# Mutating a nanobody against a bacterial HPt domain

The target, a bacterial HPt domain-containing protein, presents a mostly helical site where arginines and a lysine lie beside hydrophobic side chains. The chemical problem is that covering nonpolar surface releases water favorably, while stripping water from nearby charges is costly. All structures and binding effects described here come from computation, and none has been measured in a laboratory.

Target sequence: MTIRECYDAMGGNYADVEGRLRTEERIKKFVLRVLNDSSYELLCKSIEDRNMPEAFRAAHTIKGICQNLSLDRLYESSNNLAELLRNKEDYSADLEPVLEKVKEDYQVTIDCIKQLD

Starting nanobody: EVQLVESGGGLVQAGGSLRLFCAASGFNFDNYIIAWLRQAPGKRREWVADIIYDGDAAYADSVKDRFTISRDNAKNTVSLQMNSLKPEDTAIYFCARKYFGVGGGGLGVSKEYDYWGQGTQVTVSS

Predicted complex (target, then binder):
Amino acid sequence: MTIRECYDAMGGNYADVEGRLRTEERIKKFVLRVLNDSSYELLCKSIEDRNMPEAFRAAHTIKGICQNLSLDRLYESSNNLAELLRNKEDYSADLEPVLEKVKEDYQVTIDCIKQLD
Amino acid sequence: EVQLVESGGGLVQAGGSLRLFCAASGFNFDNYIIAWLRQAPGKRREWVADIIYDGDAAYADSVKDRFTISRDNAKNTVSLQMNSLKPEDTAIYFCARKYFGVGGGGLGVSKEYDYWGQGTQVTVSS
């Protein structure tokens, strides 16, 4: 799978990220580092532990990564979750459908990145 | 305090060489792309070259094979070696930074340069 095909499959904006990073090699270098980022694991653990301020920080970090790499699909779902969690101290079951969308979009993103040539 | 200070500019004849330096301080140097941009009289500022934390460099087509960007992470400096200079290389050369996070929970790259040096003049005469 080429980096362009990967961006199409994960719902990203390739032209936008190319404008920022200049080369396919840099884009691949950064995108591959998403596989080693711990923010998703921290998000899931924080929700499990009901540590809502930490969950917000994790969601906000995922959103920032997606914004900077033009991963528009995961950006949208992580932004929705971050806004839901902003200034929350307590767990609410209302977050669960929004969290599930993030998990789905994250899994699509990771699966696409793992298929890079 | 964030600082980017350019030096090494001057007057040189066509075909000559200059080396520019950008001294950086007040921030985590590894988390930024450091770029050289230039602005000729009456022209828009144009990107010349940039370099990331591991030394990966990219160049504008107009300077490729004549200019070499390098970085010294121990000294927090970036240099631009400019060979085979032409009159059209005459410009004010700026050092700028753009966020480029590479780990520690801060992965990403910003869209805009957030700090610029004062610039250094390069004049190439025939």
């Amino acid at each position: 799978m080429t980096i362009r095909e990967c961006y199409d499959a994960m719902g990203g904006n390739y032209a936008d990220v190319e404008g920022r990073l200049r080369t396919e090699e840099r884009i691949k270098k950064f995108v591959l580092r998403v596989l080693n980022d711990s923010s998703y694991e921290l998000l899931c653990k924080s929700i499990e532990d009901r540590n809502m301020p930490e969950a917000f920080r994790a969601a906000h970090t995922i959103k920032g990564i997606c914004q900077n790499l033009s991963l528009d699909r995961l950006y949208e779902s992580s932004n929705n979750l971050a806004e839901l969690l902003r200034n929350k101290e307590d767990y609410s079951a209302d977050l669960e459908p929004v969290l599930e969308k993030v998990k789905e979009d994250y899994q699509v993103t990771i699966d696409c990145i793992k298929q890079l040539d | 305090e964030v600082q980017l200070v350019e030096s090494g500019g001057g007057l040189v004849q066509a075909g000559g060489s200059l080396r520019l330096f950008c001294a950086a301080s007040g921030f985590n140097f590894d988390n930024y792309i450091i770029a050289w941009l230039r602005q000729a009289p009456g022209k828009r500022r144009e990107w010349v070259a940039d370099i990331i934390y591991d030394g990966d460099a990219a160049y504008a087509d107009s300077v490729k094979d004549r200019f070499t960007i390098s970085r010294d992470n121990a000294k927090n400096t970036v240099s631009l070696q400019m060979n085979s200079l032409k009159p059209e290389d005459t410009a004010i050369y700026f050092c700028a930074r753009k966020y480029f996070g590479v780990g520690g929970g801060g992965l990403g790259v910003s869209k805009e340069y957030d700090y610029w040096g004062q610039g250094t003049q390069v004049t190439v005469s025939s």

Residues are numbered sequentially along each chain, without an antibody numbering scheme. CDR1, CDR2 and CDR3 are the binder's variable loops. Each mutant is made from, and compared with, the working design, meaning the best design so far.

Mutant 1. Y53G in CDR2 comes with Y99F and S110A in CDR3. The binder's Tyr53 hydrogen-bonds to target Arg33, its Tyr99 has no steady partner, and its Ser110 grazes target Arg20. Against the target, this mutant is predicted to perform worse than the starting design, which stays. No reliable binding pose emerges. Losing the tyrosine at 53 may contribute, but the three mutations cannot be separated.

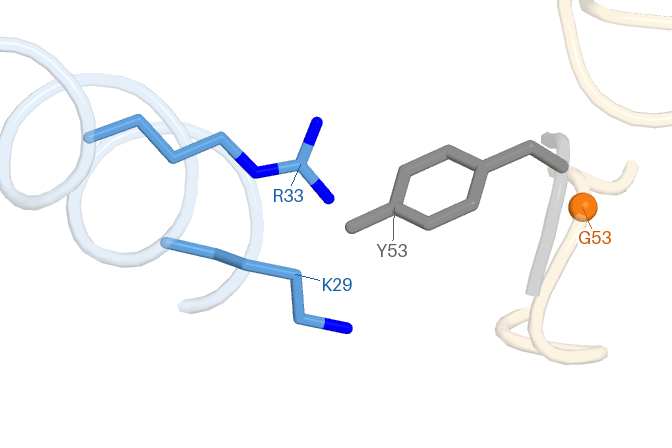
Y53G beside target Lys29 and Arg33, with the old side chain gray, the new one orange and target residues blue. Dashes in these pictures mark polar contacts in a single prediction; the discussion ignores those that don't recur across predictions.

Mutant 2. G108I adds a branched side chain in CDR3, where glycine lightly touches target Phe30 and Asn68. The mutation seems to leave predicted affinity about intact, and it is not kept. The isoleucine only brushes Asn68. Binder Val102 loses its contact with target Phe30 and its backbone hydrogen bond to Arg33, while binder Leu107 leaves target Ile65. The loop apparently accommodates the bulk without net benefit.

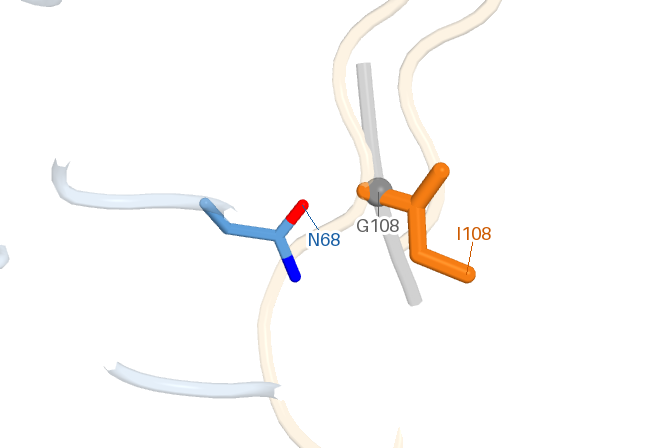
G108I near target Asn68, with the old binder laid onto the new pose.

Mutant 3. D50Y and A58E in CDR2 accompany K111D in CDR3. Binder Asp50 forms salt bridges with target Arg22 and Arg26, and binder Ala58 rests against Arg22. Binder Lys111 pairs with target Asp16 and lies against Arg20. If these mutations are made, the binder is expected to bind worse, so they are dropped. The pose is uncertain, but charge is a plausible cause: position 50 loses its attraction to the arginines, and position 111 would now repel Asp16.

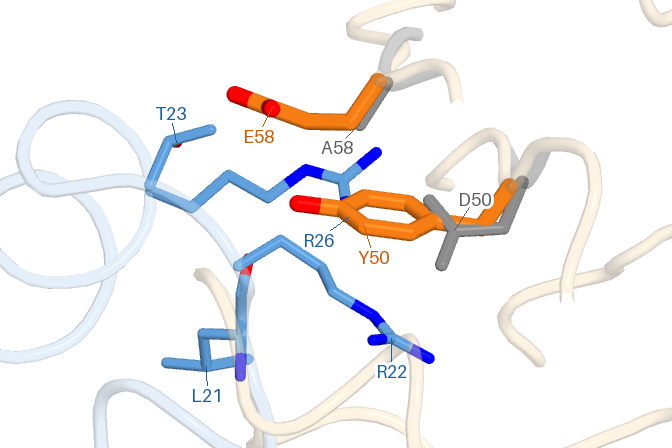
A58E and D50Y, laid onto the earlier design's pose, with target Leu21, Arg22, Thr23 and Arg26.

Mutant 4. D54S replaces a CDR2 aspartate that forms a salt bridge with target Lys29. The mutant is predicted to perform worse than the working design and is set aside. It cannot be placed on the target with confidence. Serine can hydrogen-bond but carries no charge, which suggests that the negative charge is useful in this design.

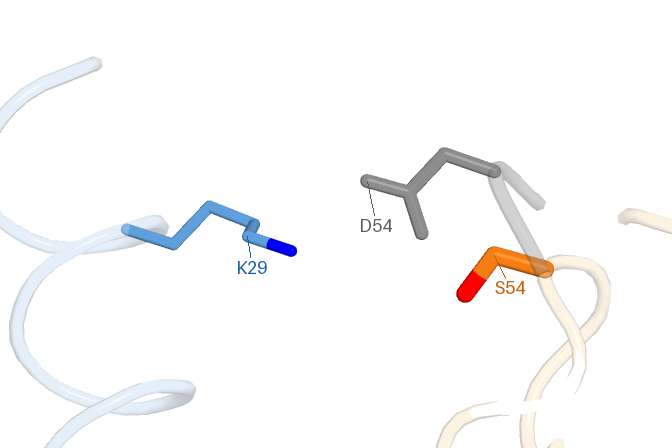
D54S beside target Lys29.

Mutant 5. K98R, V102F and G108P all fall in CDR3. Binder Lys98 hydrogen-bonds to the backbone of target Arg20, the valine sits against target Phe30 and Arg33, and the glycine skims Phe30 and Asn68. Together the mutations seem to enhance predicted affinity, and this becomes the working design. Binder Phe102 keeps the valine's partners and also reaches target Val34 and Ile65. The new arginine lies against Arg20, the proline makes no lasting contact, and binder Tyr53 loses its hydrogen bond to Arg33. Broader hydrophobic coverage by the ring is a reasonable explanation, although no single mutation can take the credit.

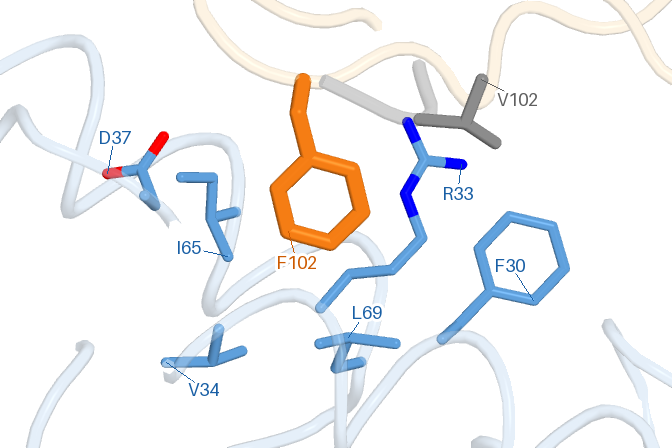
V102F among target Phe30, Arg33, Val34, Asp37, Ile65 and Leu69, with the old binder laid onto the new pose.

Mutant 6. I52L in CDR2 joins G104S and P108I in CDR3. Binder Ile52 rests on target Arg26 and Phe30, the glycine just reaches target Thr61, and the proline has no steady partner. With these mutations the binder is expected to bind better, and all three are carried forward. The leucine keeps the same partners, the serine grazes target Asp37 and Thr61, and binder Ile108 brushes target Asn68. The pose also shifts. Binder Leu107 gains Phe30, while binder Val109 gains packing against target Arg20 and a backbone hydrogen bond to Asn68. In exchange, binder Asp50 loses a backbone hydrogen bond to Arg26, binder Tyr53 leaves Phe30, and binder Phe100 leaves target Leu21. The benefit may lie in this overall reseating.

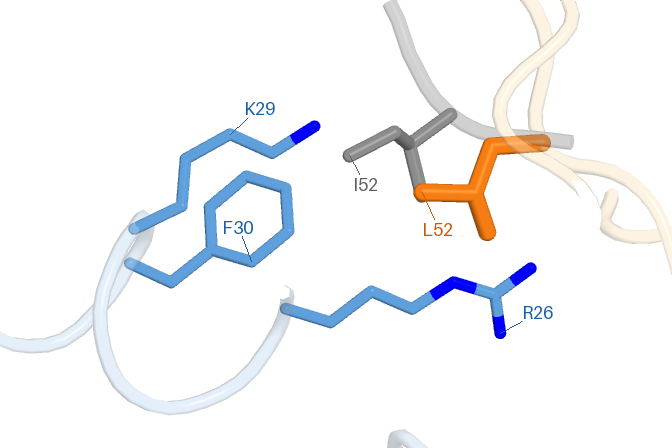
I52L with target Arg26, Lys29 and Phe30.

Mutant 7. I33Y in CDR1 comes with L52E and D56Q in CDR2. Binder Ile33 makes no consistent contact, the leucine covers target Arg26 and Phe30, and the aspartate forms salt bridges with Arg26 and Lys29. This mutant is predicted to perform far worse than the working design and is discarded. Its pose is unresolved. Glutamine cannot preserve the salt bridges, and a glutamate against Phe30 would probably be costly to bury.

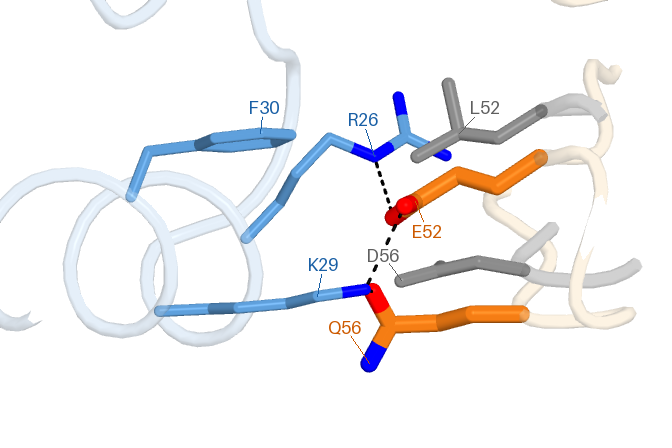
L52E and D56Q with target Arg26, Lys29 and Phe30.

Mutant 8. I51H and L52E in CDR2 are combined with K111W in CDR3. Binder Ile51 grazes target Arg26, the leucine lies on Arg26 and Phe30, and the lysine pairs with target Asp16. The mutations seem to diminish predicted affinity greatly and are not kept. No dependable pose is found. As in mutant 7, a charge at a nonpolar contact coincides with the removal of a salt-bridge partner, and either could be responsible.

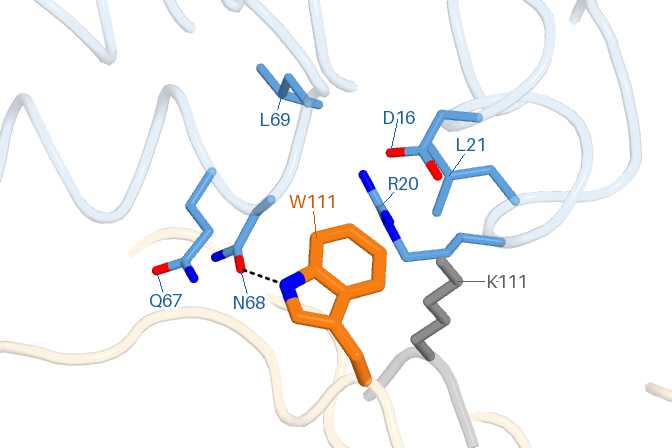
K111W with target Asp16, Arg20, Leu21, Gln67, Asn68 and Leu69.

Mutant 9. D50H, I51Q and D54Y alter CDR2. Binder Asp50 pairs with target Arg22 and Arg26, the isoleucine skims Arg26, and binder Asp54 pairs with target Lys29. If these mutations are made, the binder is expected to bind far worse, so the working design stands. The new contacts cannot be assigned reliably. Removing two carboxylates likely weakens the loop's attraction to this basic patch.

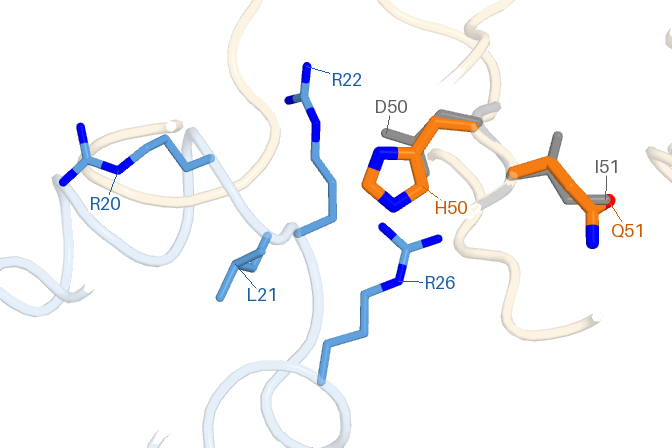
D50H and I51Q, laid onto the earlier design's pose, with target Arg20, Leu21, Arg22 and Arg26.

Mutant 10. R98K, G101L and S110A alter CDR3. Binder Arg98 lies against target Arg20 and hydrogen-bonds to its backbone, close to the like charge of target Arg22. The glycine has no steady partner, and the serine grazes Arg20. The mutant is predicted to perform worse than the working design and is dropped. Lysine keeps the hydrogen bond but not the packing, leucine finds no partner, and alanine still grazes Arg20. Binder Leu107 gains target Asn68 and Leu69, and binder Val109 gains target Leu21, so the contacts do not clearly explain the decline.

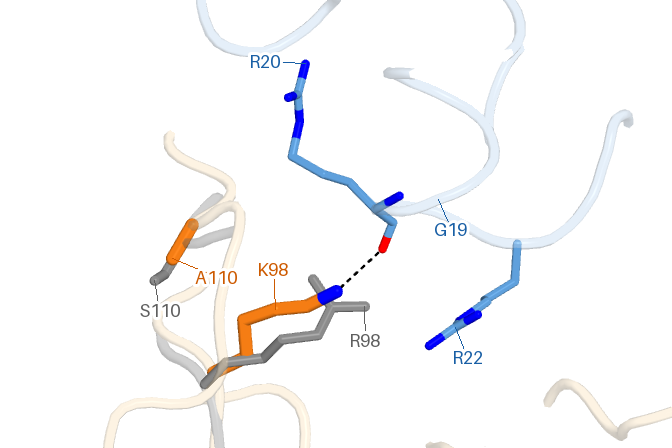
R98K and S110A with target Gly19, Arg20 and Arg22.

Mutant 11. A57Y enlarges a CDR2 residue that lightly touches target Arg26. It seems to diminish predicted affinity sharply and is not kept. Tyrosine also makes only glancing contact, while neighboring binder Asp56 loses its backbone hydrogen bond to Arg26. The bulky ring may disturb how this stretch sits against the arginine.

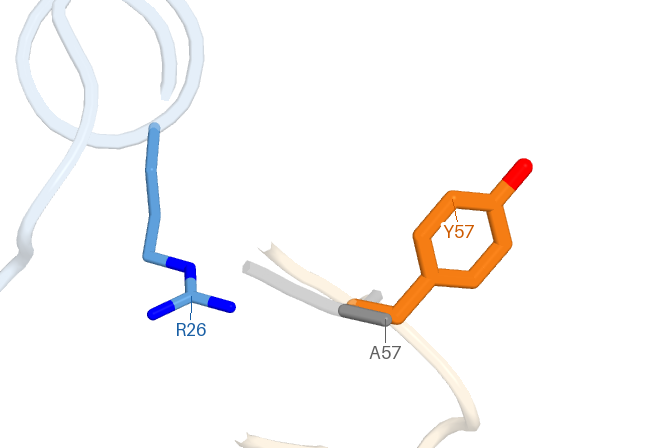
A57Y beside target Arg26.

Mutant 12. L107I moves the branch point of a CDR3 side chain. The leucine rests on target Leu21 and Phe30 and makes a backbone hydrogen bond to Asn68. With this mutation the binder is expected to bind better, and it joins the working design. Isoleucine keeps Leu21 and Phe30 and adds target Leu69, though the hydrogen bond is no longer seen. Since the two residues are isomers, the gain probably reflects a better fit of shape to the hydrophobic patch.

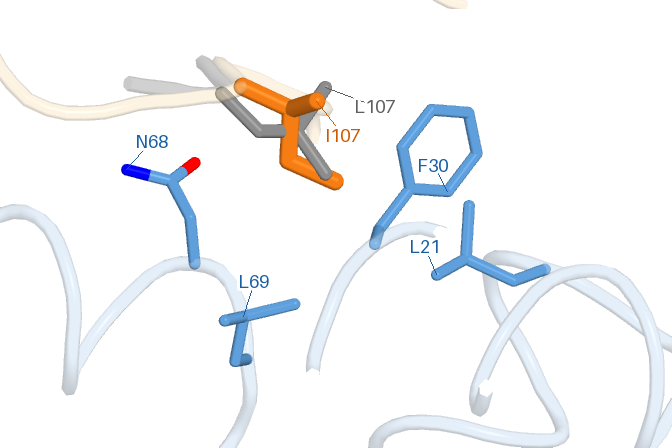
L107I with target Leu21, Phe30, Asn68 and Leu69.

Mutant 13. F102V, I107L and I108G restore three starting residues in CDR3. Binder Phe102 covers target Phe30 and Arg33, binder Ile107 contacts target Leu21, Phe30 and Leu69, and binder Ile108 brushes target Asn68. The mutant is predicted to perform far worse than the working design and is discarded. The valine meets Phe30 and Leu69, but positions 107 and 108 lose steady contact. Binder Phe100 gains Leu21 and Asn68, and the backbone hydrogen bond to Asn68 passes from binder Val109 to Gly101. These rearrangements apparently fail to replace the lost packing.

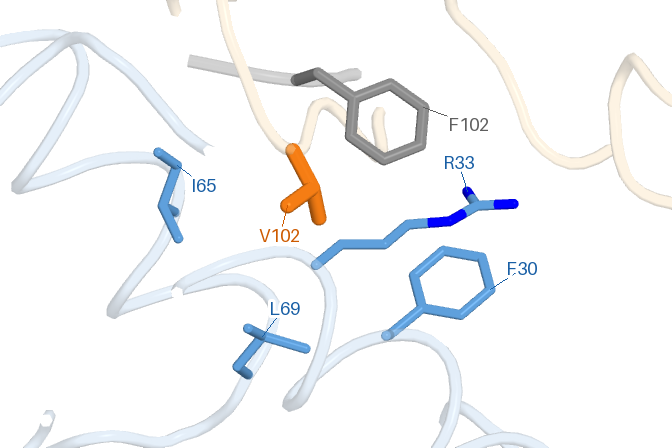
F102V with target Phe30, Arg33, Ile65 and Leu69, the old binder laid onto the new pose.

Mutant 14. R98T shortens the CDR3 residue that now hydrogen-bonds to the backbone of target Gly19 and Arg20, near Arg22. It seems to diminish predicted affinity greatly, so arginine stays. Threonine makes no lasting contact and is probably too short to reach. The hydrogen bonds appear to be worth more than relief from the nearby positive charge.

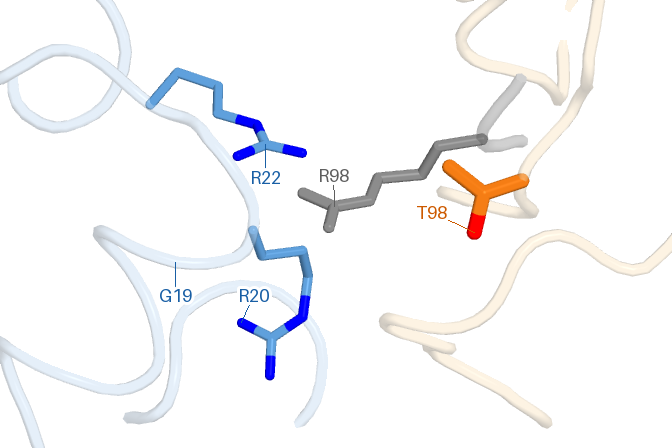
R98T with target Gly19, Arg20 and Arg22.

Mutant 15. I51L and A57E in CDR2 accompany S104G in CDR3. The isoleucine and alanine graze target Arg26, and the serine grazes target Thr61. If these mutations are made, the binder is expected to bind about equally well, and the working design is unchanged. The same light contacts persist, with glycine also skimming target Ile65. These peripheral positions seem to tolerate some variation, and an added acid near Arg26 does not necessarily form a salt bridge.

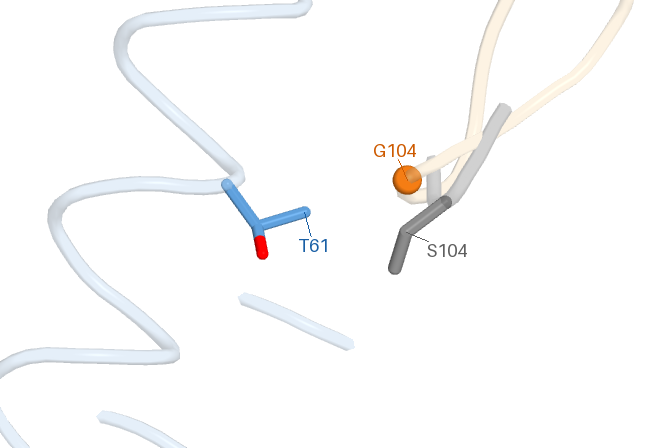
S104G beside target Thr61.

Mutant 16. G105P replaces a CDR3 glycine that lightly touches target Asp37, Thr61 and Ile65. The mutant is predicted to perform far worse than the working design and is dropped. Proline settles against Thr61, but binder Ile107 loses target Leu69. Proline restricts the backbone, which may distort the loop that positions the isoleucine.

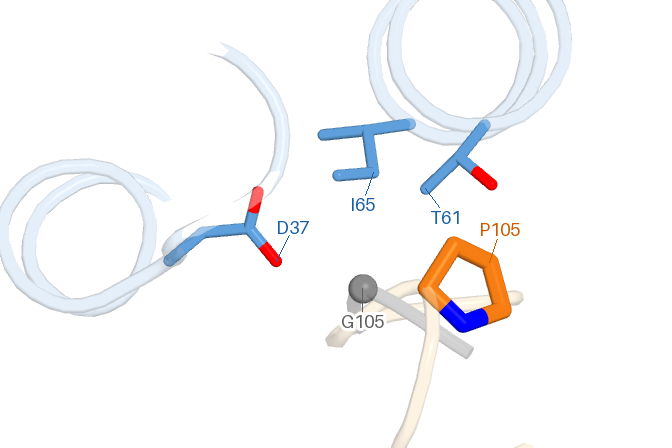
G105P with target Asp37, Thr61 and Ile65.

Mutant 17. G105Y puts an aromatic ring in place of the same glycine, beside target Asp37, Thr61 and Ile65. It seems to diminish predicted affinity and is not kept. Tyrosine hydrogen-bonds to target His60, lies against His60, Thr61 and Gly64, and makes a backbone hydrogen bond to Asn68. Binder Val109 loses its own bond to Asn68 while gaining target Leu21. The loop may need glycine's small size or flexibility more than it needs these added contacts.

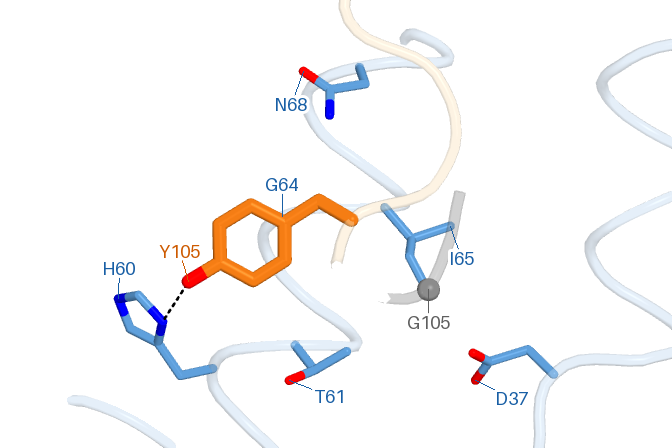
G105Y with target Asp37, His60, Thr61, Gly64, Ile65 and Asn68.

Mutant 18. I108L exchanges isomers at a CDR3 position that only brushes target Asn68. With this mutation the binder is expected to bind worse, so isoleucine stays. Leucine touches Asn68 just as lightly, and the contacts do not explain the difference.

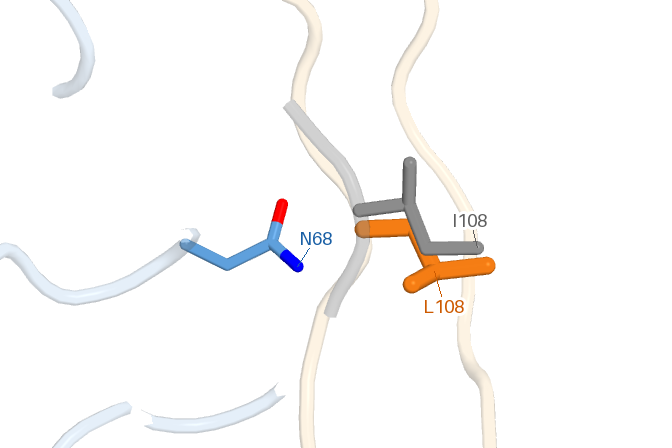
I108L beside target Asn68.

The best design overall is mutant 12, which differs from the start by I52L, K98R, V102F, G104S, L107I and G108I. It is predicted to bind far better than the starting nanobody, and its interface is modelled with confidence.

Final sequence: EVQLVESGGGLVQAGGSLRLFCAASGFNFDNYIIAWLRQAPGKRREWVADILYDGDAAYADSVKDRFTISRDNAKNTVSLQMNSLKPEDTAIYFCARRYFGFGSGGIIVSKEYDYWGQGTQVTVSS

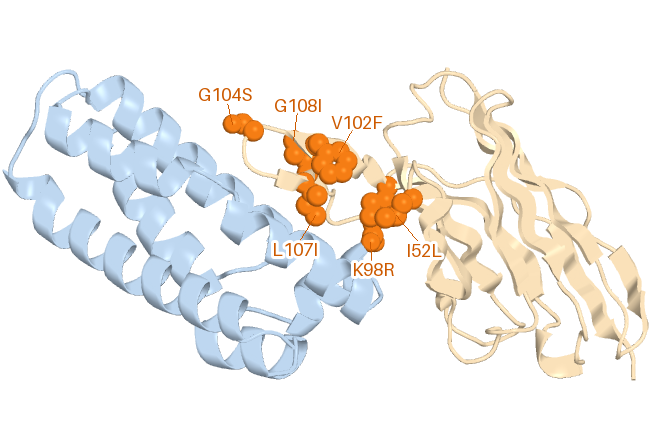
The whole final complex, with the target pale blue, the binder pale orange and side chains that differ from the start as orange spheres.

The predictions favor an acidic CDR2 against the target's basic patch, with binder Asp50 and Asp56 pairing with target Arg26, and Asp56 also with target Lys29. Aspartate at binder position 54 is favored over serine in the starting design, although its salt bridge is absent from the final model. In CDR3, they favor a long hydrogen-bond donor, Arg98, reaching the backbone of target Gly19 and Arg20, and a lysine at 111 opposite target Asp16. Binder Trp47 and Tyr113 contact target Arg22 but are untested.

Around target Phe30, the favored binder is hydrophobic, with Leu52, Phe100, Phe102 and Ile107. The evidence is cleanest for Ile107, which also reaches target Leu21 and Leu69. Nearby, binder Val109 rests on target Arg20 and makes a backbone hydrogen bond to Asn68. The predictions also favor glycine at binder position 105 and isoleucine over leucine at 108. They argue against removing the CDR2 acids, shortening residue 98, or placing tyrosine at 57, and, from combined mutations only, against a charge at 52 or the loss of Lys111.